The target is UPF0102 protein L21SP5_01635, from Bacteroidota.

Target sequence: MSQHSETGKWGEALAVDFFAKKKFKIEATNWHWHNKEIDLIVSNQREIIFVEVKTRTAGVLAKPEEALTRAKQKHLLQAANAYIIDHDINKEARFDVITIWINGKQHNLKHTPNAFGPQW

Starting nanobody (VHH), numbered sequentially along the chain: QVQLVESGGGLVQPGGSLRLSCAASGITLSFKVVGWYRQAPGKQRELVARSLSEYYLEYADSVKGRFTISRDNDKSTVYLQMNSLKPEDTAVYYCNIKRFYGDGGDGEDSWGQGTQVTVSS

Computed backbone of the complex, before any changes:
């Protein structure tokens, strides 16, 4: 899914607002490292959270096979490690997924904390 | 009846600052994409800045670090703070409010009448 589609950008904006309203600091959006990308990086005093944002439109049911592929998870882990080193992060790291379903003029947001990681 | 009224334009010297306002009536800003576009004579209208949501902001490369978009949803007002203005910023600036529905088409667009910004020594 293209991160540059207008619908995808709208989904990312909703995810940013979700975390900002929970008083997380927005560290970066669409952060790139080599050929890898992290959709959203947020933090509070205890944690740094690397977030993958998935946006779906009406008429497409979410399926189990639409979970993050193992290749995508590996890329996110590699990019997150690079971010941690580059920014000298000394917080607990966590990987979350935000899934947004858009149905006409309505939308629904599901937050899946700790969706994956080296220990999961 | 949606109406967008821009204000705050004018004549300013290079390096100066202006603050544009866009007062919206007949529409709320919650869950809307709001933006500022500009059009110089003989050119196509181009995006300057937009707020895809309350906390997600985008800027054209030519204005990053100099311009700041903001919004006040309670007052239904969109702002553009323009600092370090350059002659190439001279244009009519338009406020835009739109809604995306996620079905591949754009939502309804609303545009203001524009306000002139002129940067010259």
């Amino acid at each position: 899914m293209s991160q540059h589609s207008e619908t995808g950008k709208w989904g990312e904006a909703l995810a940013v607002d979700f975390f900002a309203k929970k008083k997380f600091k927005i560290e970066a959006t669409n952060w790139h490292w080599h050929n890898k990308e992290i959709d959203l990086i947020v933090s509070n005093q205890r944690e740094i959270i690397f977030v993958e944002v998935k946006t779906r439109t009406a008429g497409v049911l979410a399926k189990p096979e639409e979970a993050l592929t193992r290749a995508k998870q590996k890329h996110l882990l590699q990019a997150a490690n690079a971010y941690i080193i580059d920014h000298d992060i000394n917080k607990e790291a966590r990987f979350d997924v935000i899934t947004i379903w858009i149905n006409g003029k309505q939308h629904n947001l599901k937050h899946t904390p700790n969706a994956f990681g080296p220990q999961w | 009846q949606v109406q967008l009224v821009e204000s705050g334009g004018g004549l300013v010297q290079p390096g100066g600052s202006l603050r544009l306002s866009c007062a919206a009536s007949g529409i709320t800003l919650s869950f809307k994409v709001v933006g500022w576009y500009r059009q110089a004579p003989g050119k196509q209208r181009e995006l300057v800045a937009r707020s895809l949501s309350e906390y997600y902001l985008e800027y054209a490369d030519s204005v990053k670090g100099r311009f700041t978009i903001s919004r006040d949803n309670d007052k239904s007002t969109v702002y553009l703070q323009m600092n370090s203005l350059k002659p190439e910023d001279t244009a009519v600036y338009y406020c835009n409010i739109k809604r995306f529905y996620g079905d591949g088409g754009d939502g309804e667009d609303s545009w203001g009448q524009g306000t002139q910004v002129t940067v010259s020594s």

All structures and binding effects described here are computed predictions, not measurements.

## Variant 1: S53A

What happens when S53A removes a hydroxyl group from the binder's CDR2?

Result: The variant ranks far worse than the starting design, which remains the parent. Ser53 rests against target Ala13 and hydrogen bonds to both the Ala13 backbone and target Asp17. With alanine, no reliable binding arrangement is predicted, which suggests that the hydroxyl helps anchor the loop to this helix.

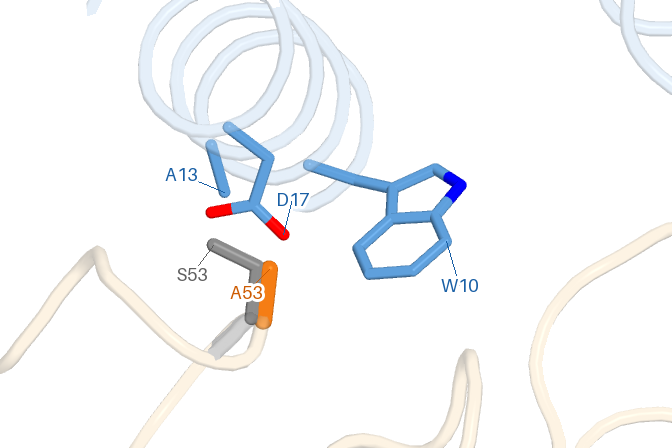
S53A is laid onto the parent's pose near target Trp10, Ala13 and Asp17, with the old side chain gray, the new one orange and target residues blue. Throughout, dashed lines are the polar contacts of just the one model drawn; the discussion ignores those that don't recur across predictions.

## Variant 2: F31I

How does F31I, which trades an aromatic ring in CDR1 for a branched aliphatic side chain, affect the design?

Result: The predicted effect is positive, and this variant becomes the parent. Phe31 lies against target Trp10 and His107, whereas Ile31 only grazes these and Lys105. Binder Leu52 gains a backbone hydrogen bond to target Trp10, and binder Tyr101 gains one to target Gly104. These may outweigh two apparent costs: binder Tyr56 loses its hydrogen bond to target Asn30, and binder Glu54 approaches the similarly charged target Asp17.

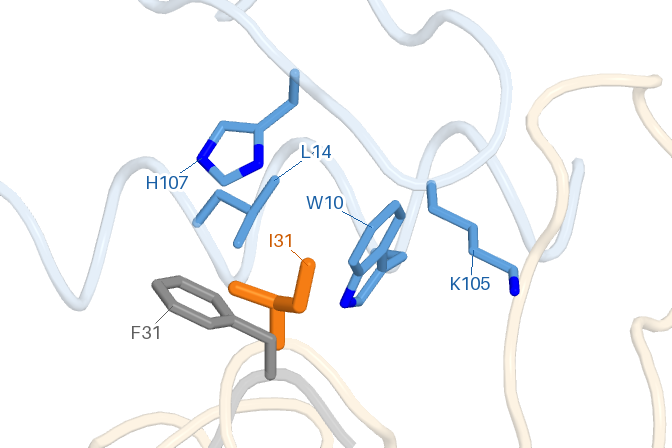
F31I is shown with target Trp10, Leu14, Lys105 and His107.

## Variant 3: F100L

What does F100L do by putting leucine in place of a CDR3 phenylalanine?

Result: It is predicted to weaken binding greatly, so the parent is kept. Phe100 sits against target Glu6 and Trp10, and the leucine variant cannot be placed on the target with confidence. Hydrophobic character alone seems insufficient here, perhaps because a broad, flat ring fits the tryptophan better.

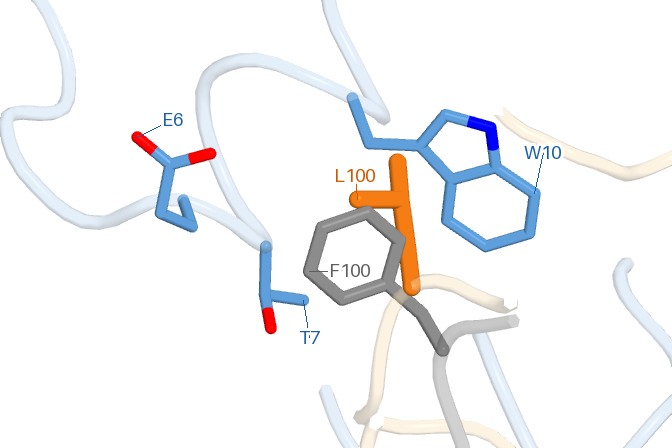
F100L is laid onto the parent's pose beside target Glu6, Thr7 and Trp10.

## Variant 4: R99Q

What follows when R99Q takes a positive charge out of CDR3?

Result: This variant is superior by the score and becomes the parent. Arg99 lies close to target Lys105, another positive residue, while the neutral Gln99 settles against that lysine. Relief of charge repulsion is a likely reason for the gain, which comes even though binder Tyr101 loses its backbone hydrogen bond with target Gly104 in this model.

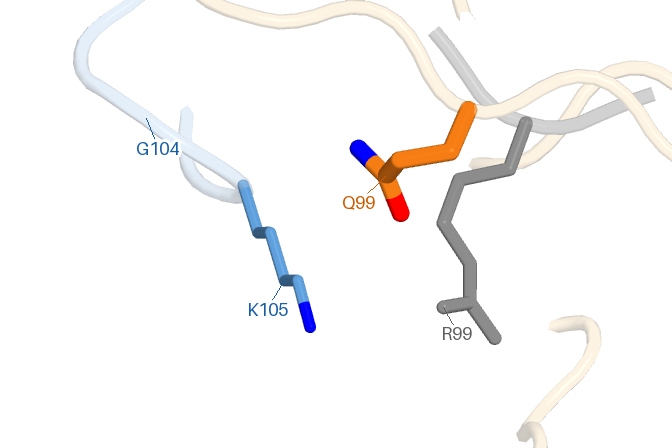
R99Q is shown with target Gly104 and Lys105.

## Variant 5: E58Q

How does the design fare when E58Q turns a CDR2 acid into its amide?

Result: The replacement is expected to hurt and is dropped. Glu58 forms a salt bridge with target Lys9, but Gln58 makes no lasting contact with the target. Binder Val33 also loses its contact with target Trp10, so either loss could contribute.

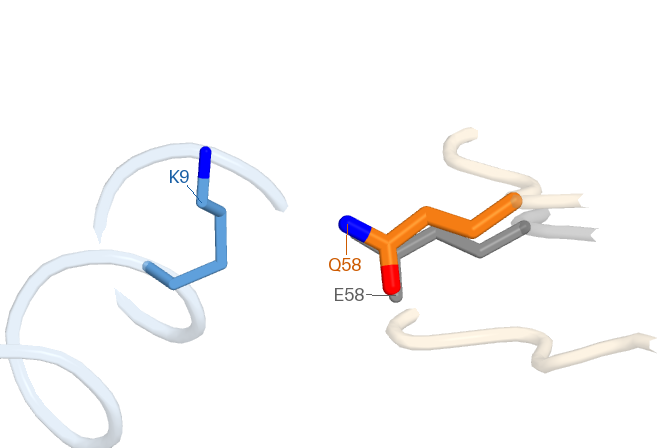
E58Q is shown with target Lys9.

## Variant 6: V33P

What is the effect of V33P, which places a proline in CDR1?

Result: The variant ranks better and is carried forward as the parent. Pro33 lies against target Trp10, as Val33 does, and the new contacts arise elsewhere. Binder Ile31 gains a backbone hydrogen bond to Trp10 and a contact with target Leu14, while the backbones of binder Gly102 and target Ala58 form a hydrogen bond. Proline restricts the backbone and may hold the loop in a shape that suits this surface.

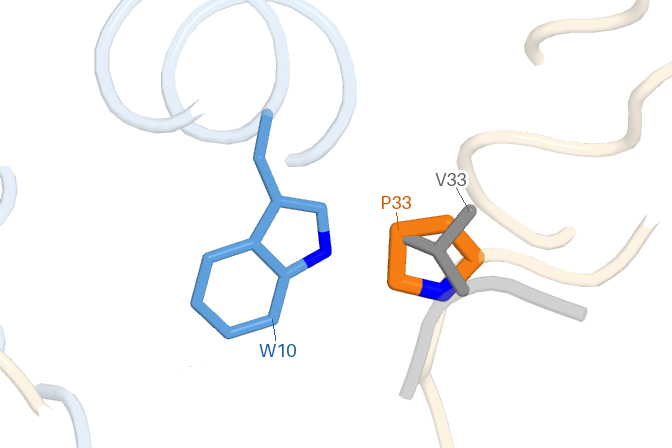
V33P is shown with target Trp10.

## Variant 7: Y55M

What happens when Y55M swaps a CDR2 tyrosine for flexible methionine?

Result: The predicted effect is negative, and the parent stays. Tyr55 lies along target Asp17, Ala20 and Lys21. Met55 keeps the first two contacts and the backbone hydrogen bond to Asp17, but loses Lys21. The bond between binder Gly102 and target Ala58 also disappears. The ring probably covers this stretch of helix more fully.

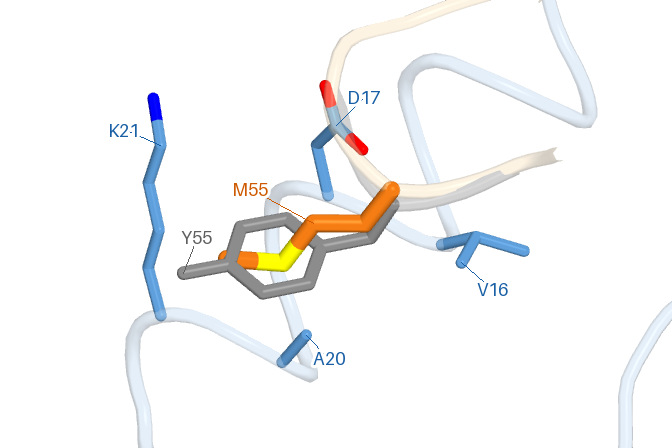
Y55M is shown with target Val16, Asp17, Ala20 and Lys21.

## Variant 8: I31F

With Pro33 and Gln99 now in the binder, what comes of restoring phenylalanine through I31F?

Result: The ranking is about the same, and the parent keeps Ile31. Phe31 retains the backbone hydrogen bond to target Trp10 and the contact with His107, but no longer nestles against Trp10 or Leu14. Binder Gly102 loses its bond to target Ala58. The contacts do not explain the tie, though it suggests that isoleucine's earlier advantage depends on the surrounding sequence.

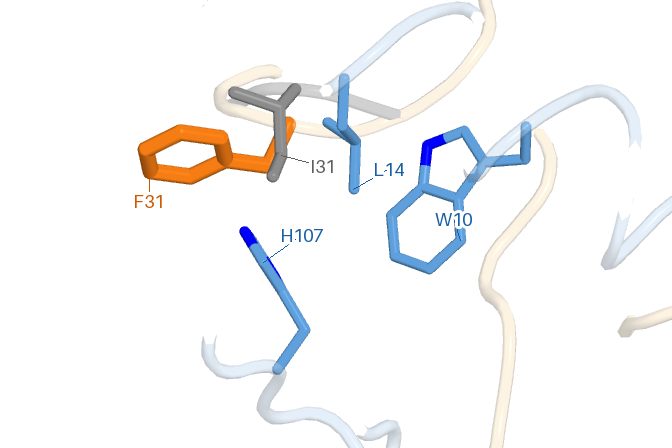
I31F is shown with target Trp10, Leu14 and His107.

## Variant 9: Y101P

How does Y101P, a proline for a tyrosine in CDR3, compare with the parent?

Result: It is far inferior by the score and is discarded. In the current parent, Tyr101 leans on target Lys105 and again shares a backbone hydrogen bond with Gly104. Pro101, with no aromatic ring or backbone NH, only brushes target Gln3 and Gly104. Binder Asp103 gains a contact with Gly104, but binder Gln99 loses Lys105 and binder Phe100 loses target Glu6 and Thr7, suggesting a disturbance that spreads along the loop.

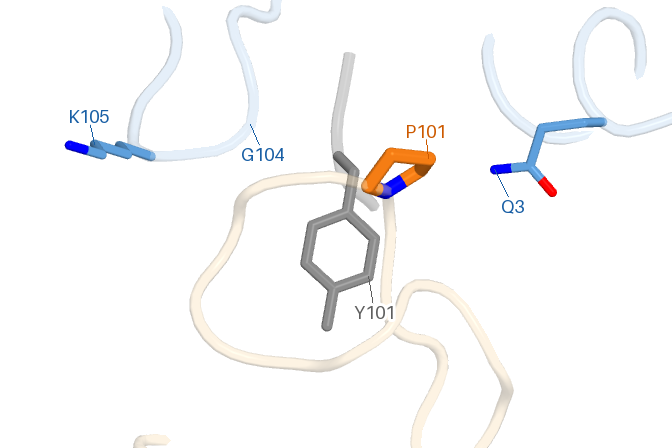
Y101P is shown with target Gln3, Gly104 and Lys105.

## Variant 10: G107S

What does G107S do by adding a small polar side chain farther along CDR3?

Result: The predicted effect is neutral, so the parent is unchanged. Gly107 has no persistent target contact. Ser107 makes a glancing one with target Glu6, while binder Asp106 loses its own contact with that residue. This position appears peripheral to the interface.

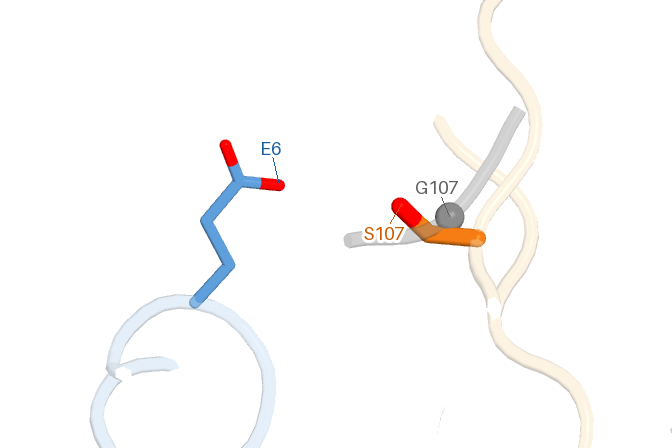
G107S is shown with target Glu6.

## Variant 11: P33A

What follows when P33A exchanges the CDR1 proline for alanine?

Result: Binding is predicted to weaken, and Pro33 is retained. Proline rests on target Trp10, whereas Ala33 has no stable contact with the target. Binder Ile31 also loses target Leu14, although binder Tyr101 gains a contact with target Gly104. Alanine may be both too small to reach the tryptophan and less able to constrain the loop.

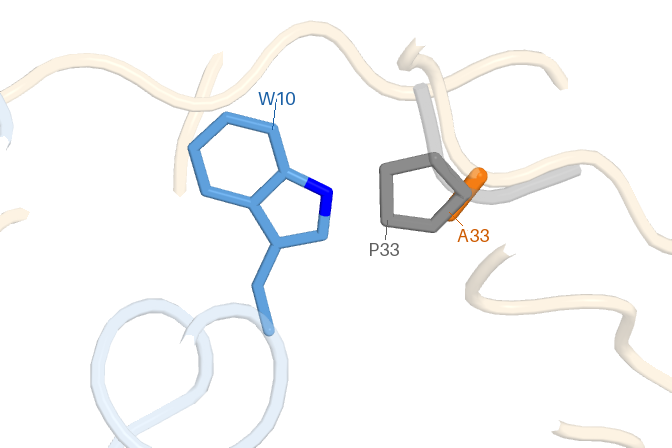
P33A is shown with target Trp10.

## Variant 12: S53T

How does S53T fare, keeping the CDR2 hydroxyl and adding a methyl group?

Result: It ranks worse and is not kept. Thr53 preserves the hydrogen bond to the backbone of target Ala13 and touches Ala13, Leu14 and Asp17, and binder Leu52 now meets Ala13 too. However, Asp17 loses its hydrogen bonds to binder position 53 and to the backbone of binder Glu54. The extra packing apparently fails to repay those polar losses.

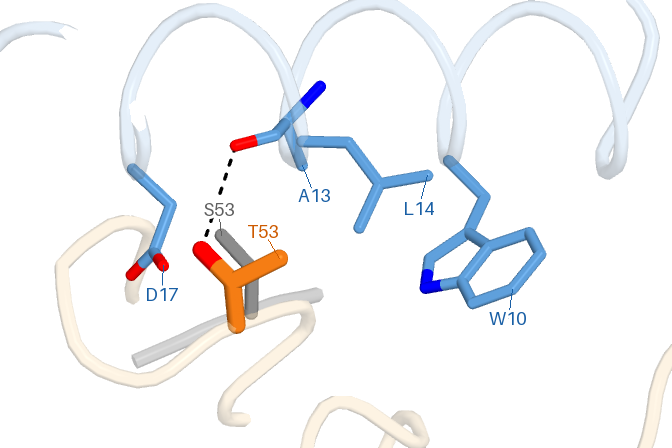
S53T is shown with target Trp10, Ala13, Leu14 and Asp17.

## Variant 13: S53L

What about S53L, which puts a larger, nonpolar side chain at the same position?

Result: This replacement is expected to hurt severely, and Ser53 stays. Leucine cannot make serine's side-chain hydrogen bonds to target Ala13 and Asp17, and the prediction yields no trustworthy complex. Together with the alanine and threonine variants, this points to a site that favors both small size and a hydroxyl.

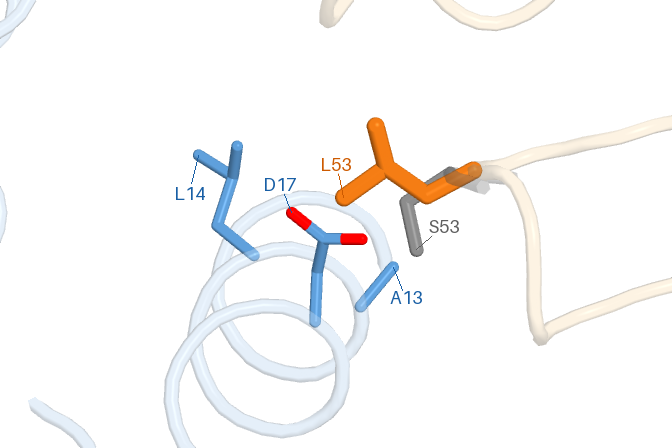
S53L is laid onto the parent's pose near target Ala13, Leu14 and Asp17.

## Variant 14: E58P

What happens when E58P replaces the CDR2 glutamate with proline?

Result: The variant is about level with the parent by the score and is not adopted. The salt bridge to target Lys9 disappears, and Pro58 finds no lasting partner. Binder Leu52 also loses Lys9, but binder Arg50 is no longer near that lysine's like charge. Meanwhile, binder Lys98 meets target Glu6, and binder Asp106 hydrogen bonds to the Glu6 backbone. These shifts may supply compensation that E58Q lacks.

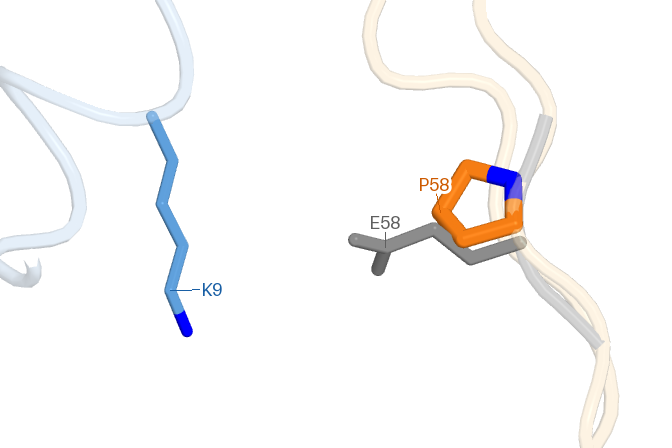
E58P is shown with target Lys9.

## Variant 15: Y55V

How does the design respond to Y55V, which gives this CDR2 position a short, branched side chain?

Result: It is inferior by the score, so Tyr55 remains. Val55 keeps the backbone hydrogen bond to target Asp17 and touches Val16 and Asp17, but misses tyrosine's contacts with Ala20 and Lys21. Binder Glu54 trades its unfavorable charge pairing with Asp17 for a packing contact. As with methionine, reduced coverage of the helix is a plausible cause.

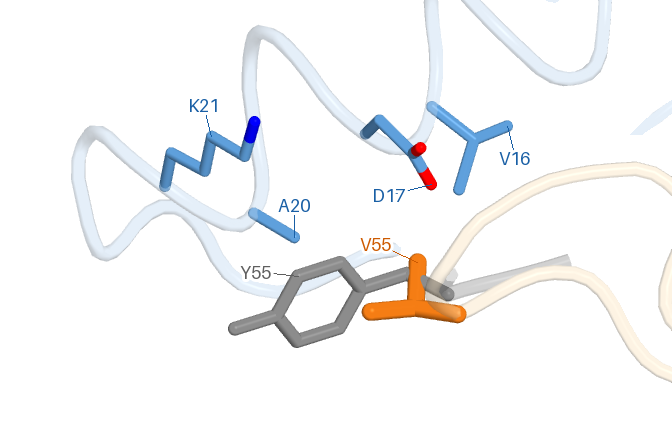
Y55V is shown with target Val16, Asp17, Ala20 and Lys21.

## Variant 16: F100R

What is the effect of F100R, which exchanges a CDR3 aromatic ring for a positive charge?

Result: The predicted effect is strongly negative, and the parent stands. Phe100 covers target Glu6, Thr7 and Trp10, while Arg100 lies against target Lys105 instead. Binder Tyr101 picks up Trp10, but binder Ile31 loses both its hydrogen bond and its packing there, and binder Gln99 loses Lys105. As with leucine, removing the ring seems to unsettle the wider interface.

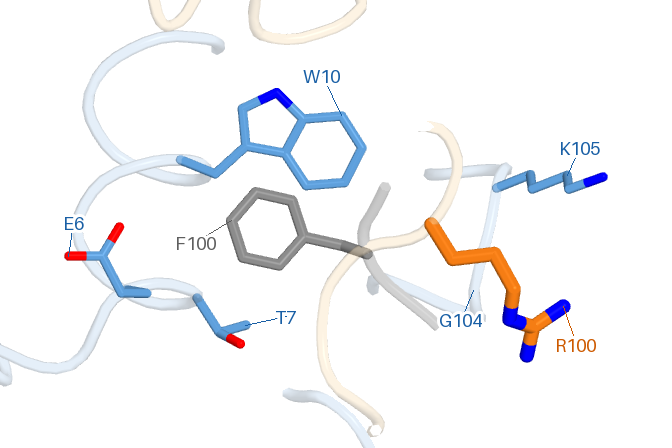
F100R is shown with target Glu6, Thr7, Trp10, Gly104 and Lys105.

## The final design

Which design ranks best overall?

It carries F31I, R99Q and V33P, and ranks far better than the start. Its interface is predicted with moderate confidence.

Final sequence: QVQLVESGGGLVQPGGSLRLSCAASGITLSIKPVGWYRQAPGKQRELVARSLSEYYLEYADSVKGRFTISRDNDKSTVYLQMNSLKPEDTAVYYCNIKQFYGDGGDGEDSWGQGTQVTVSS

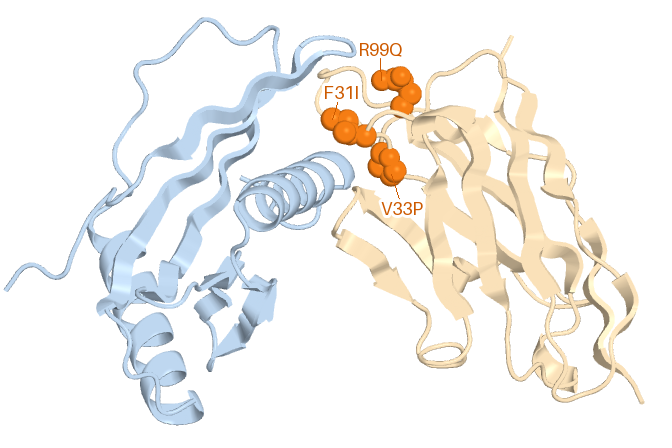
The whole final complex is shown with the target pale blue, the binder pale orange and the side chains that differ from the start as orange spheres.

## What the target wants

What do the predictions favor in a binder?

Around target Trp10, they favor phenylalanine at binder position 100 and proline at 33, with either isoleucine or phenylalanine at 31 in the final background. Farther along the helix, they favor serine at 53 to hydrogen bond with target Ala13 and Asp17, and tyrosine at 55 to reach Ala20 and Lys21. Beside target Gly104 and Lys105, they prefer the binder's neutral Gln99 and its Tyr101. Binder Glu58 pairs with target Lys9, although proline ranks similarly without that salt bridge.

The predictions argue most strongly against alanine or leucine at binder position 53, leucine or arginine at 100, and proline at 101. They also disfavor threonine at 53, methionine or valine at 55, alanine at 33, glutamine at 58, and a positively charged arginine at 99.